Side-chain replacements in a minibinder against the response regulator PleD

Target, PleD from Pseudomonadota (possibly a single domain of the protein): MPAISDQDILGSRLLIIDDEAANIGLLETLLADEGFEQVLSTTDPSRCEALVSAFQPDLILLDLWMPEVDGFEVLARLDQHQQGYLPVIVLTADASRRTRHRALALGARDLLTKPLDALDVMLRIWNQLETVQLFRRLQRHVDGLDSPGAGLRGRL

Starting binder, 66 residues: SAERVEFFFRTMLKFVQHTKRTKPGFTDDRLFTAYHDVSGVPEATARRQHDEVMRRYARAVAAAAQ

Folding the sequences together gives this model.
């Protein structure tokens, strides 16, 4: 069975939630330069749950500090909606220990401080997606072993 | 990094918990075989990772029983 390939990672679905279009534009450029093909962005965090349902992202990039919306509340909603299979990487200008602890307590898998280092951001996204894609592949494999039509010759 | 390793084991633990809830007859040997086949890592590596996930699962089960 081959390891998770670069193609598997680059085919992953990424959702960017940030109310500032310039931040989105920077991230979209970095991701496109790396070869990611499925990136969806929104400046309206009130749509986050609907977009998660419709787009089925493998990873979310969430800006924590949005003037009109509490980013910690958005983070908590995303955590409640998913059972830990959807990593959320938080982006913030606030490097304080308090902000870090609160974000992690609300389910964030990582926190990155602005200004973003492009190499560091891509390495963290890549590592998270490797685990997500392994999990997805494993889930599909196991589901196929006992589903109708899989046959009784499944690995016992 | 330690954070990457922890995310990996948390994710695999949730997979085991979900599988045990939805497929109660799915044996630990089948879980190992599925993991080894899908991950593509050497068998010794797959065994170590699987054993650690199953140790965490056992602890979670014990904690829930209290």
């Amino acid at each position: 069975m081959p390891a998770i390939s670069d193609q598997d990672i680059l085919g992953s679905r990424l959702l960017i939630i940030d109310d500032e279009a310039a931040n989105i534009g920077l991230l979209e450029t970095l991701l496109a330069d790396e070869g990611f093909e499925q990136v969806l962005s929104t400046t309206d965090p009130s749509r986050c749950e609907a977009l998660v349902s419709a787009f089925q992202p493998d990873l979310i990039l969430l800006d924590l500090w949005m003037p009109e919306v509490d980013g910690f509340e958005v983070l908590a909603r995303l955590d409640q909606h998913q059972q830990g299979y959807l990593p959320v990487i938080v982006l913030t200008a606030d490097a304080s220990r308090r902000t870090r602890h609160r974000a992690l307590a609300l389910g964030a898998r990582d926190l990155l401080t602005k200004p973003l280092d492009a190499l560091d951001v891509m390495l963290r996204i890549w590592n998270q997606l490797e685990t997500v894609q392994l999990f997805r592949r494993l889930q599909r494999h196991v589901d196929g072993l006992d589903s109708p039509g899989a046959g009784l010759r499944g690995r016992l | 990094s330690a954070e990457r390793v922890e995310f990996f084991f948390r994710t695999m633990l949730k997979f085991v918990q979900h599988t045990k809830r939805t497929k109660p007859g799915f044996t630990d040997d089948r879980l190992f075989t599925a993991y080894h086949d899908v991950s593509g890592v050497p068998e010794a590596t797959a065994r170590r990772q699987h054993d650690e996930v199953m140790r965490r699962y056992a602890r979670a089960v014990a904690a829930a029983a209290q």

The site centres on a hydrophobic helical surface of the target formed by Thr131, Phe135, Leu138, Val142 and Leu145. The binder's first helix meets it with Phe7, Thr11, Met12 and Phe15, the following loop with Lys23 and Phe26, and the second helix with Tyr35 and Val38. At the margins, binder Arg30 forms a salt bridge with target Asp146, while binder Glu3 and Arg10 lie near like charges on target Asp110 and Arg109.

All structures and binding effects described here are computed, not measured. Each trial modifies the parent, meaning the best design so far, and is compared with it.

Trial 1. According to the prediction, the F15V variant binds the target far worse than the parent. Binder Phe15, in the first helix, rests against target Phe135, Leu138 and Val142, and with valine there the binder cannot be placed reliably. This parent seems to depend on the reach of the large ring.

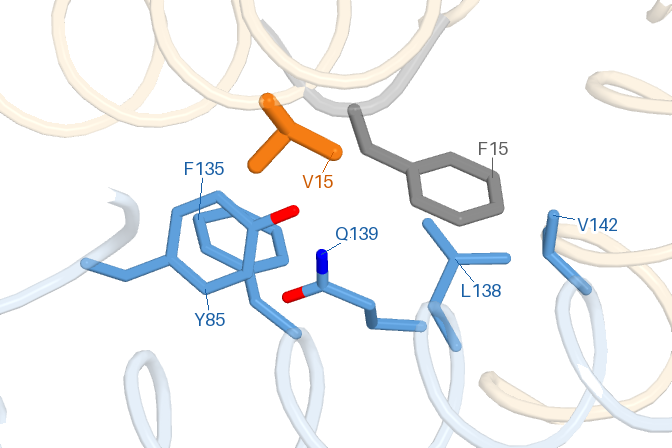
F15V beside target Phe135, Leu138 and Val142, with the old side chain in gray, the new one in orange and target residues in blue. These views use one predicted model apiece and draw its polar contacts as dashes; the discussion ignores those that don't recur across predictions.

Trial 2. In the computational screen, F15L with V38M is predicted to weaken binding greatly. Binder Val38, in the second helix, touches target Arg137, Leu138 and His141, and its backbone hydrogen-bonds to Arg137. The variant has no dependable binding mode. Both replacements are hydrophobic, which suggests a problem of shape, but their effects cannot be separated.

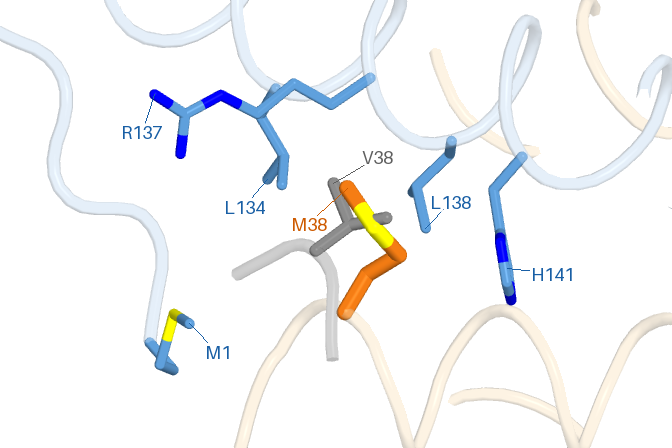
V38M with target Arg137, Leu138 and His141.

Trial 3. The replacement examined here is A34V: predicted binding holds about level. Binder Ala34, in the second helix, only grazes target Leu138, His141 and Val142, whereas valine packs against them. Other contacts come and go, with binder Phe8 reaching target Leu134 and binder Thr11 leaving target Phe135. The changes may offset one another in this parent, which is retained.

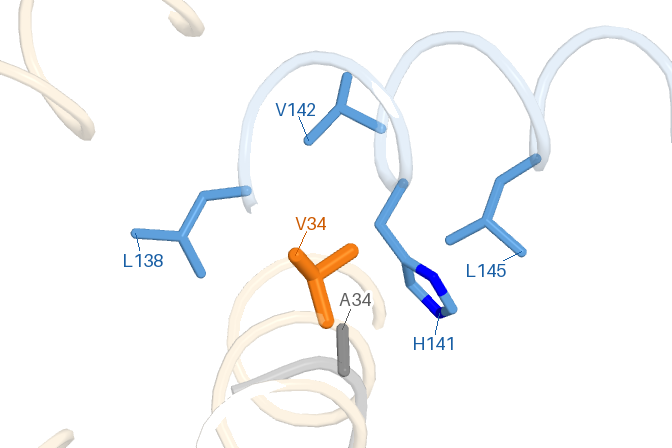
A34V with target Leu138, His141, Val142 and Leu145.

Trial 4. The binder is changed by F15Q and F26Y. What follows for modelled binding is severe impairment. Binder Phe26, in the loop, covers target Val142 and Leu145 in the parent, and the variant finds no convincing position. Both replacements bring polar groups to a hydrophobic surface, where burial is probably costly, though either could be responsible.

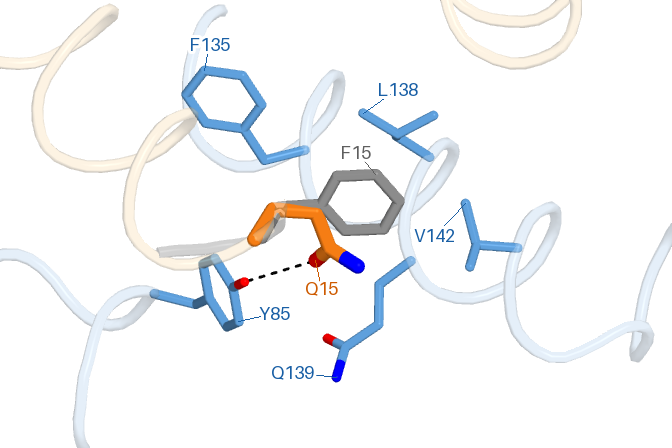
F15Q with target Phe135, Leu138, Gln139 and Val142.

Trial 5. The variant carrying M12E and Y35H is predicted to bind far worse than the parent. Binder Met12 lies against target Phe135 and Leu138, and binder Tyr35 meets Leu138 from the second helix. No reliable complex emerges after the change. A carboxylate and a smaller, more polar ring are plausibly poor partners for this nonpolar patch.

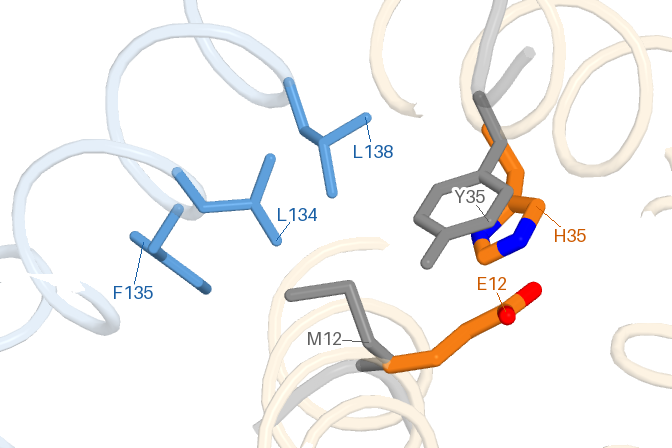
M12E and Y35H with target Leu134, Phe135 and Leu138.

Trial 6. In the screen, F15V with V38W is predicted to weaken binding sharply. The pair removes bulk beside target Phe135 and adds it beside target Arg137 and His141, leaving the binder's placement uncertain. F15V alone is already very damaging in this parent, so little can be inferred about the tryptophan.

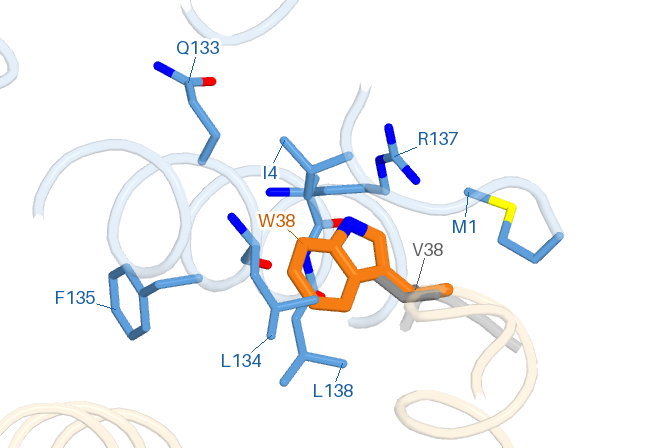
V38W, with the variant laid onto the parent's pose, near target Leu134, Arg137 and Leu138.

Trial 7. Here the replacements are T11L and D37V: computed binding worsens. Binder Thr11 sits against target Thr131 and Phe135, while binder Asp37, in the second helix, just brushes target Met1 and His141. The variant's contacts are too uncertain to read. Leucine may fit poorly at position 11, or the loss of the aspartate may matter.

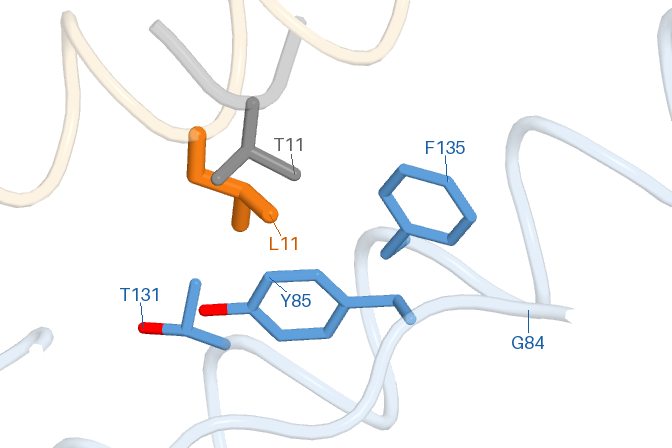
T11L with target Tyr85, Thr131 and Phe135.

Trial 8. The binder receives T33V and G40F. The expected consequence is impaired binding. Binder Thr33, in the second helix, has no lasting target contact, and Gly40, in the loop beyond it, only skims target Met1. The variant has no trustworthy docked arrangement, and the old contacts do not explain why. Loops often need glycine's backbone freedom, which is one possible cause.

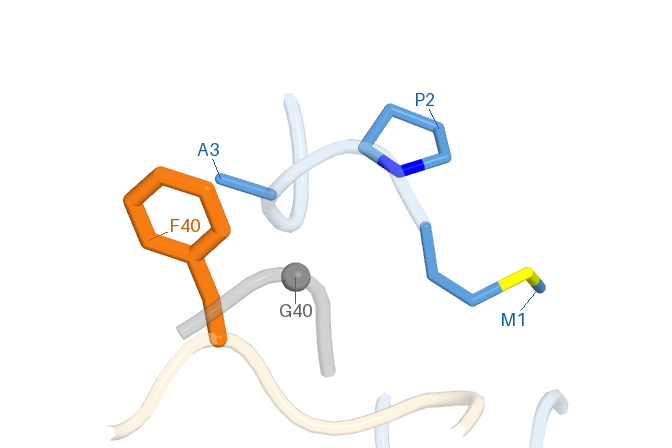
G40F with target Met1, Pro2 and Ala3.

Trial 9. According to the prediction, the K14L variant binds much as the parent does. Leucine keeps this first-helix position against target Tyr85, but the binder shifts. Its Arg4 trades target Asn127 for a salt bridge with Glu130, and its Phe8 and Thr11 reach target Leu134. Binder Phe7 leaves target Arg109 and binder Met12 leaves target Phe135, perhaps cancelling the gains. The parent stays.

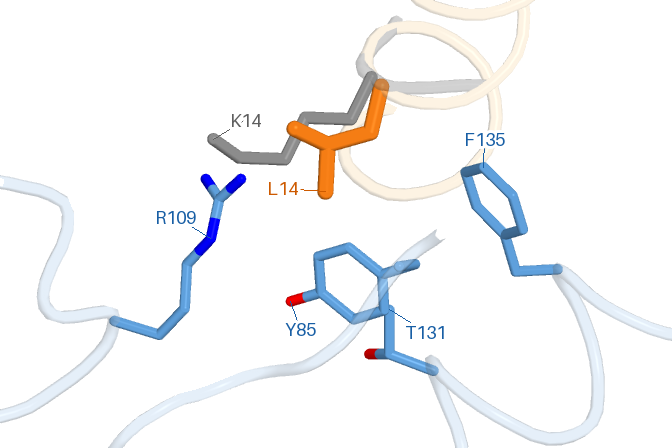
K14L, with the old binder laid onto the new pose, near target Tyr85, Arg109 and Phe135.

Trial 10. In the screen, K14S is predicted to leave binding essentially unchanged. Serine still touches target Tyr85 and adds a hydrogen bond to target Arg109, while other first-helix contacts rearrange. Lysine, leucine and serine perform similarly here, so the positive charge appears dispensable. The starting design remains the parent.

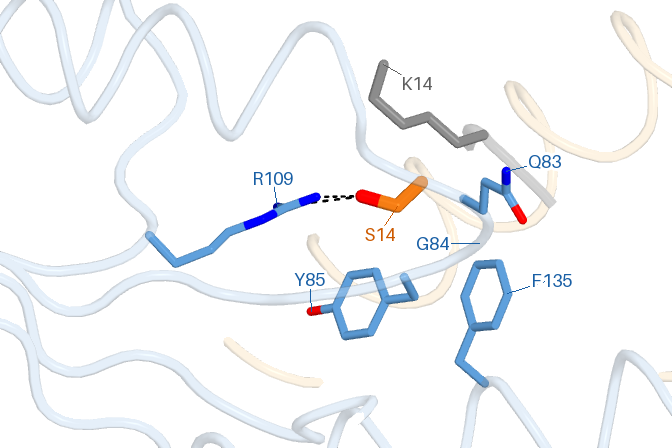
K14S with target Tyr85, Arg109 and Phe135.

Trial 11. The pair examined here is T11V and K14L: predicted binding improves. The binder shifts, and its Val11 packs against target Thr131 and Leu134, where threonine met Thr131 and Phe135. Binder Leu14 stays on target Tyr85, binder Phe7 moves from target Arg109 and Gln128 to Glu130 and Leu134, and binder Arg4 pairs with Glu130. Since K14L alone is neutral, the gain points to T11V, at least alongside Leu14. Exchanging a hydroxyl for a methyl probably suits the nonpolar surroundings. This variant becomes the parent.

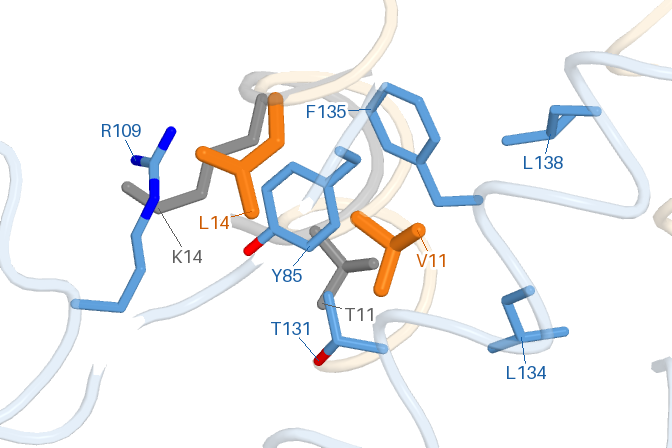
T11V and K14L, with the old binder laid onto the new pose, near target Tyr85, Thr131, Leu134 and Phe135.

Trial 12. The new parent is changed by A34V. What follows for modelled binding is enhancement. As in trial 3, valine turns glancing contacts with target Leu138, His141 and Val142 into real packing, although binder Lys23 here loses a salt bridge to target Asp143. The shifted pose may be what lets the added bulk pay off. Val34 is carried forward.

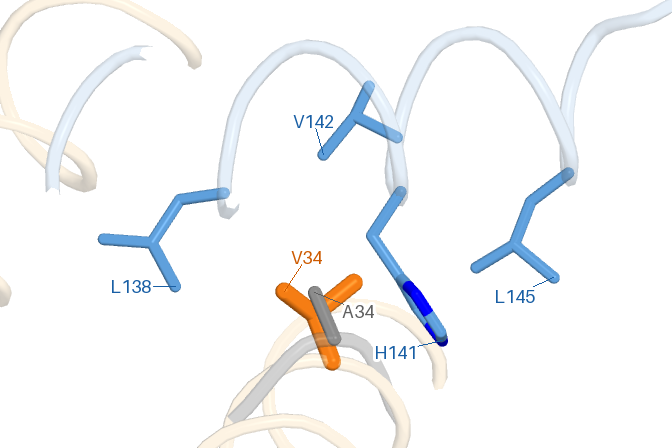
A34V beside target Leu138, His141 and Val142.

Trial 13. The variant with F8Q and F26Y is predicted to bind far worse than the parent. Binder Phe8, in the first helix, spans target Met1, Pro2 and Leu134, whereas glutamine reaches only Met1. Binder Tyr26 keeps target Val142 but loses Asp146, and binder Phe7 and Val11 also give up some packing. Lost hydrophobic coverage is a likely cause, though neither replacement is tested alone.

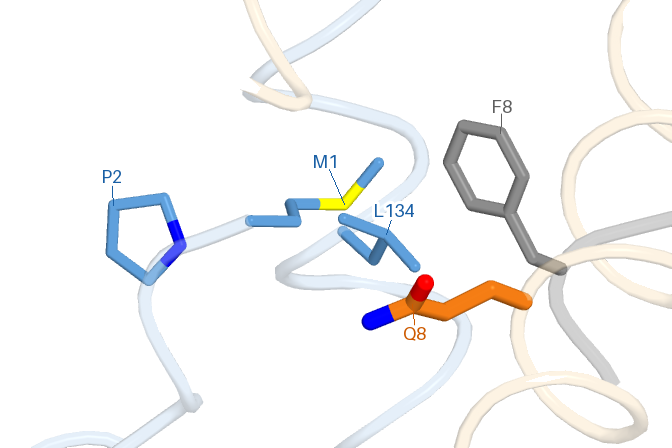
F8Q with target Met1, Pro2 and Leu134.

Trial 14. In the screen, F26R with S39K is predicted to weaken binding severely. In the parent, binder Phe26 lies on target Val142 and Asp146, and binder Ser39, ending the second helix, shares a backbone hydrogen bond with target Met1. The variant cannot be positioned with confidence. Long, charged side chains may disrupt either contact, even with an acidic target residue near position 26.

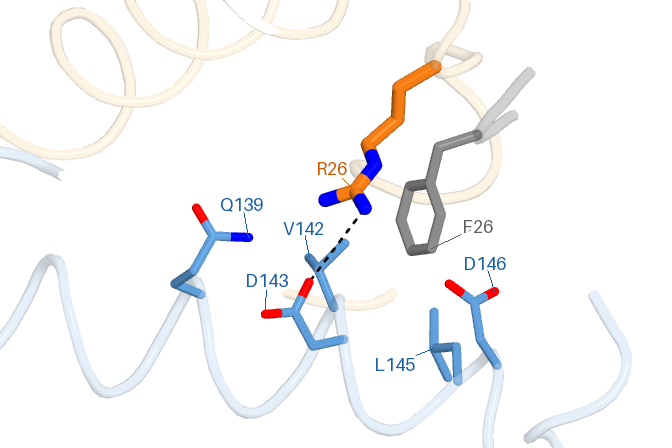
F26R with target Val142, Asp143, Leu145 and Asp146.

Trial 15. The replacement considered here is R30G: computed binding is about the same. Binder Arg30, in the second helix, gives up its salt bridge with target Asp146, and glycine scarcely reaches target Leu145. The bridge apparently contributes little, as is common for ion pairs exposed to water. The parent keeps its arginine.

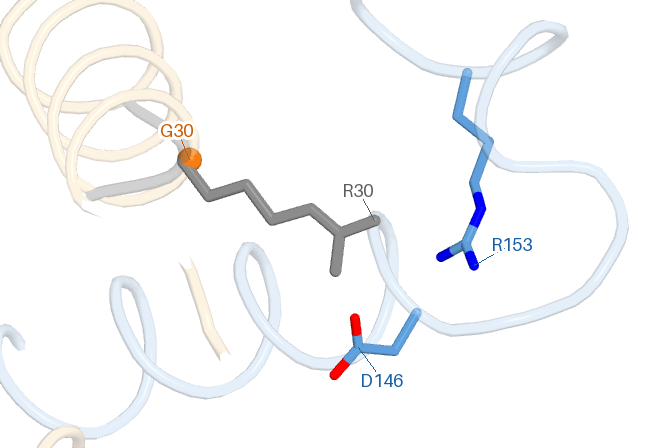
R30G with target Asp146 and Arg153.

Trial 16. The binder is changed by Q49H, with no appreciable net effect on predicted binding. Position 49 lies in the binder's third helix, and neither side chain makes a persistent target contact, which probably accounts for the indifference. The replacement is not kept.

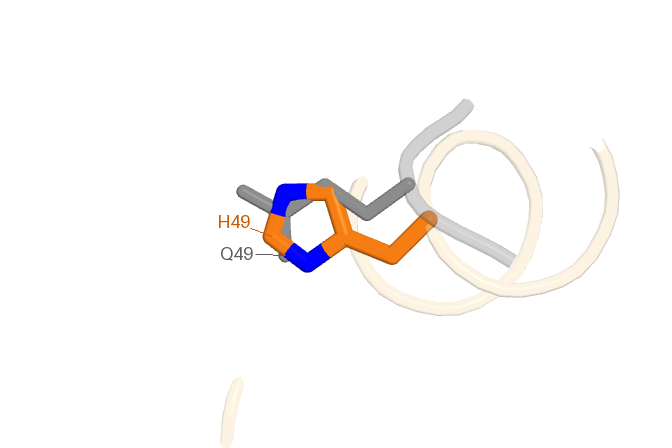
Q49H, with no target residue close enough to be drawn.

Trial 17. According to the prediction, the V11T variant binds worse than the parent. Binder Val11 now contacts target Thr131, Leu134 and Phe135, while threonine retains only Leu134. The two side chains are nearly the same shape, so this single reversal supports the inference that the position prefers a nonpolar group. Val11 stays.

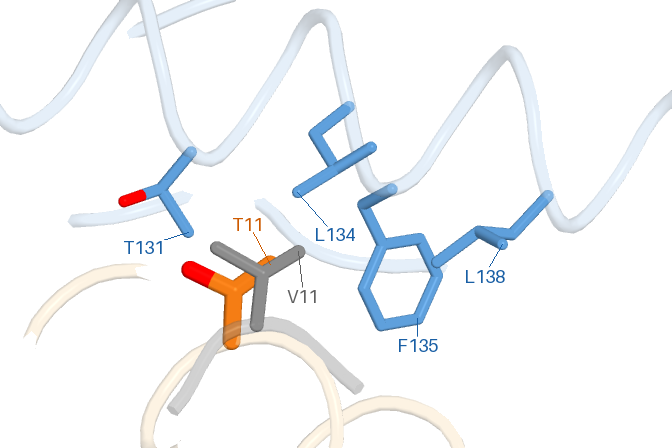
V11T with target Thr131, Leu134 and Phe135.

Trial 18. In the screen, F9K is predicted to strengthen binding. Neither residue at this first-helix position makes steady contact with the target, so the contacts do not explain the gain. Lysine may simply suit an outward-facing part of the binder better than phenylalanine does. Lys9 joins the parent.

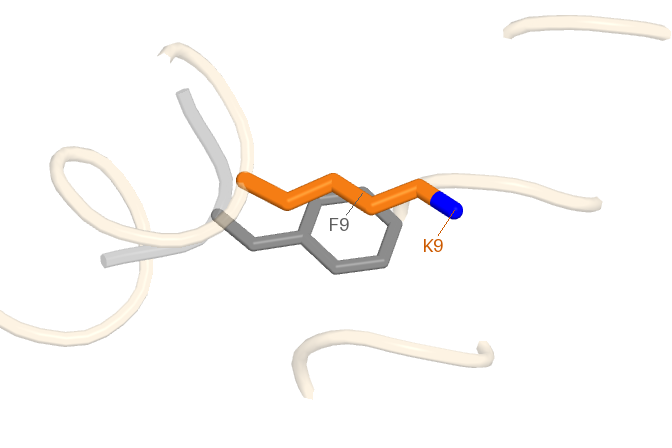
F9K, with no target residue near enough to be shown.

Trial 19. The replacement examined here is F15V: predicted binding improves. Valine keeps target Phe135 and Leu138 but gives up the ring's contacts with target Gln139 and Val142. Binder Phe8 now reaches Leu138, binder Leu14 reaches Phe135, and binder Lys23 regains its salt bridge to target Asp143, while the bridges from binder Arg4 and Arg30 lapse. The same replacement is severely damaging in trial 1. The intervening changes plausibly provide enough support for neighbours to close in around a smaller side chain. Val15 is kept.

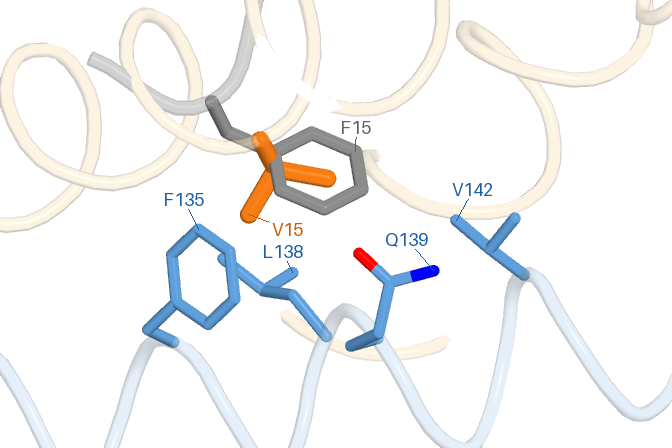
F15V with target Phe135, Leu138, Gln139 and Val142.

The best design overall comes from trial 19. It carries F9K, T11V, K14L, F15V and A34V, has a confidently modelled interface, and is predicted to bind far better than the starting design.

Final binder: SAERVEFFKRVMLLVVQHTKRTKPGFTDDRLFTVYHDVSGVPEATARRQHDEVMRRYARAVAAAAQ

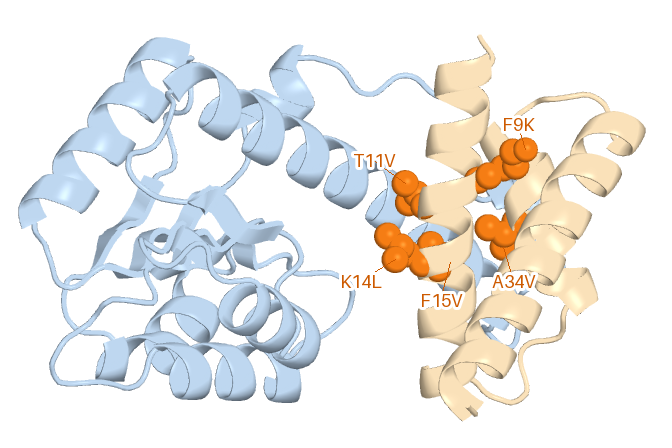
The whole final complex, with the target in pale blue, the binder in pale orange and the side chains that differ from the start as orange spheres.

The predictions favor a binder that covers target Leu134, Phe135, Leu138 and Val142 with closely fitted hydrophobic side chains. In the binder's first helix, that means valine over threonine at position 11, flanked by Phe7, Phe8 and Met12, with the more tolerant position 14 against target Tyr85. Binder Phe26, Val34 and Val38 continue the coverage from target Arg137 to Leu145. The preferred size depends on context: valine at binder positions 15 and 34 helps only after other replacements are in place. Away from the interface, lysine is favored over phenylalanine at binder position 9, and the peripheral salt bridges from binder Arg4 and Arg30 appear expendable.

The predictions disfavor variants that put polar or charged groups at binder positions 8, 12, 15, 26 and 35, or larger side chains at 38 to 40. These cautions come from paired replacements, so each is less certain for any single position.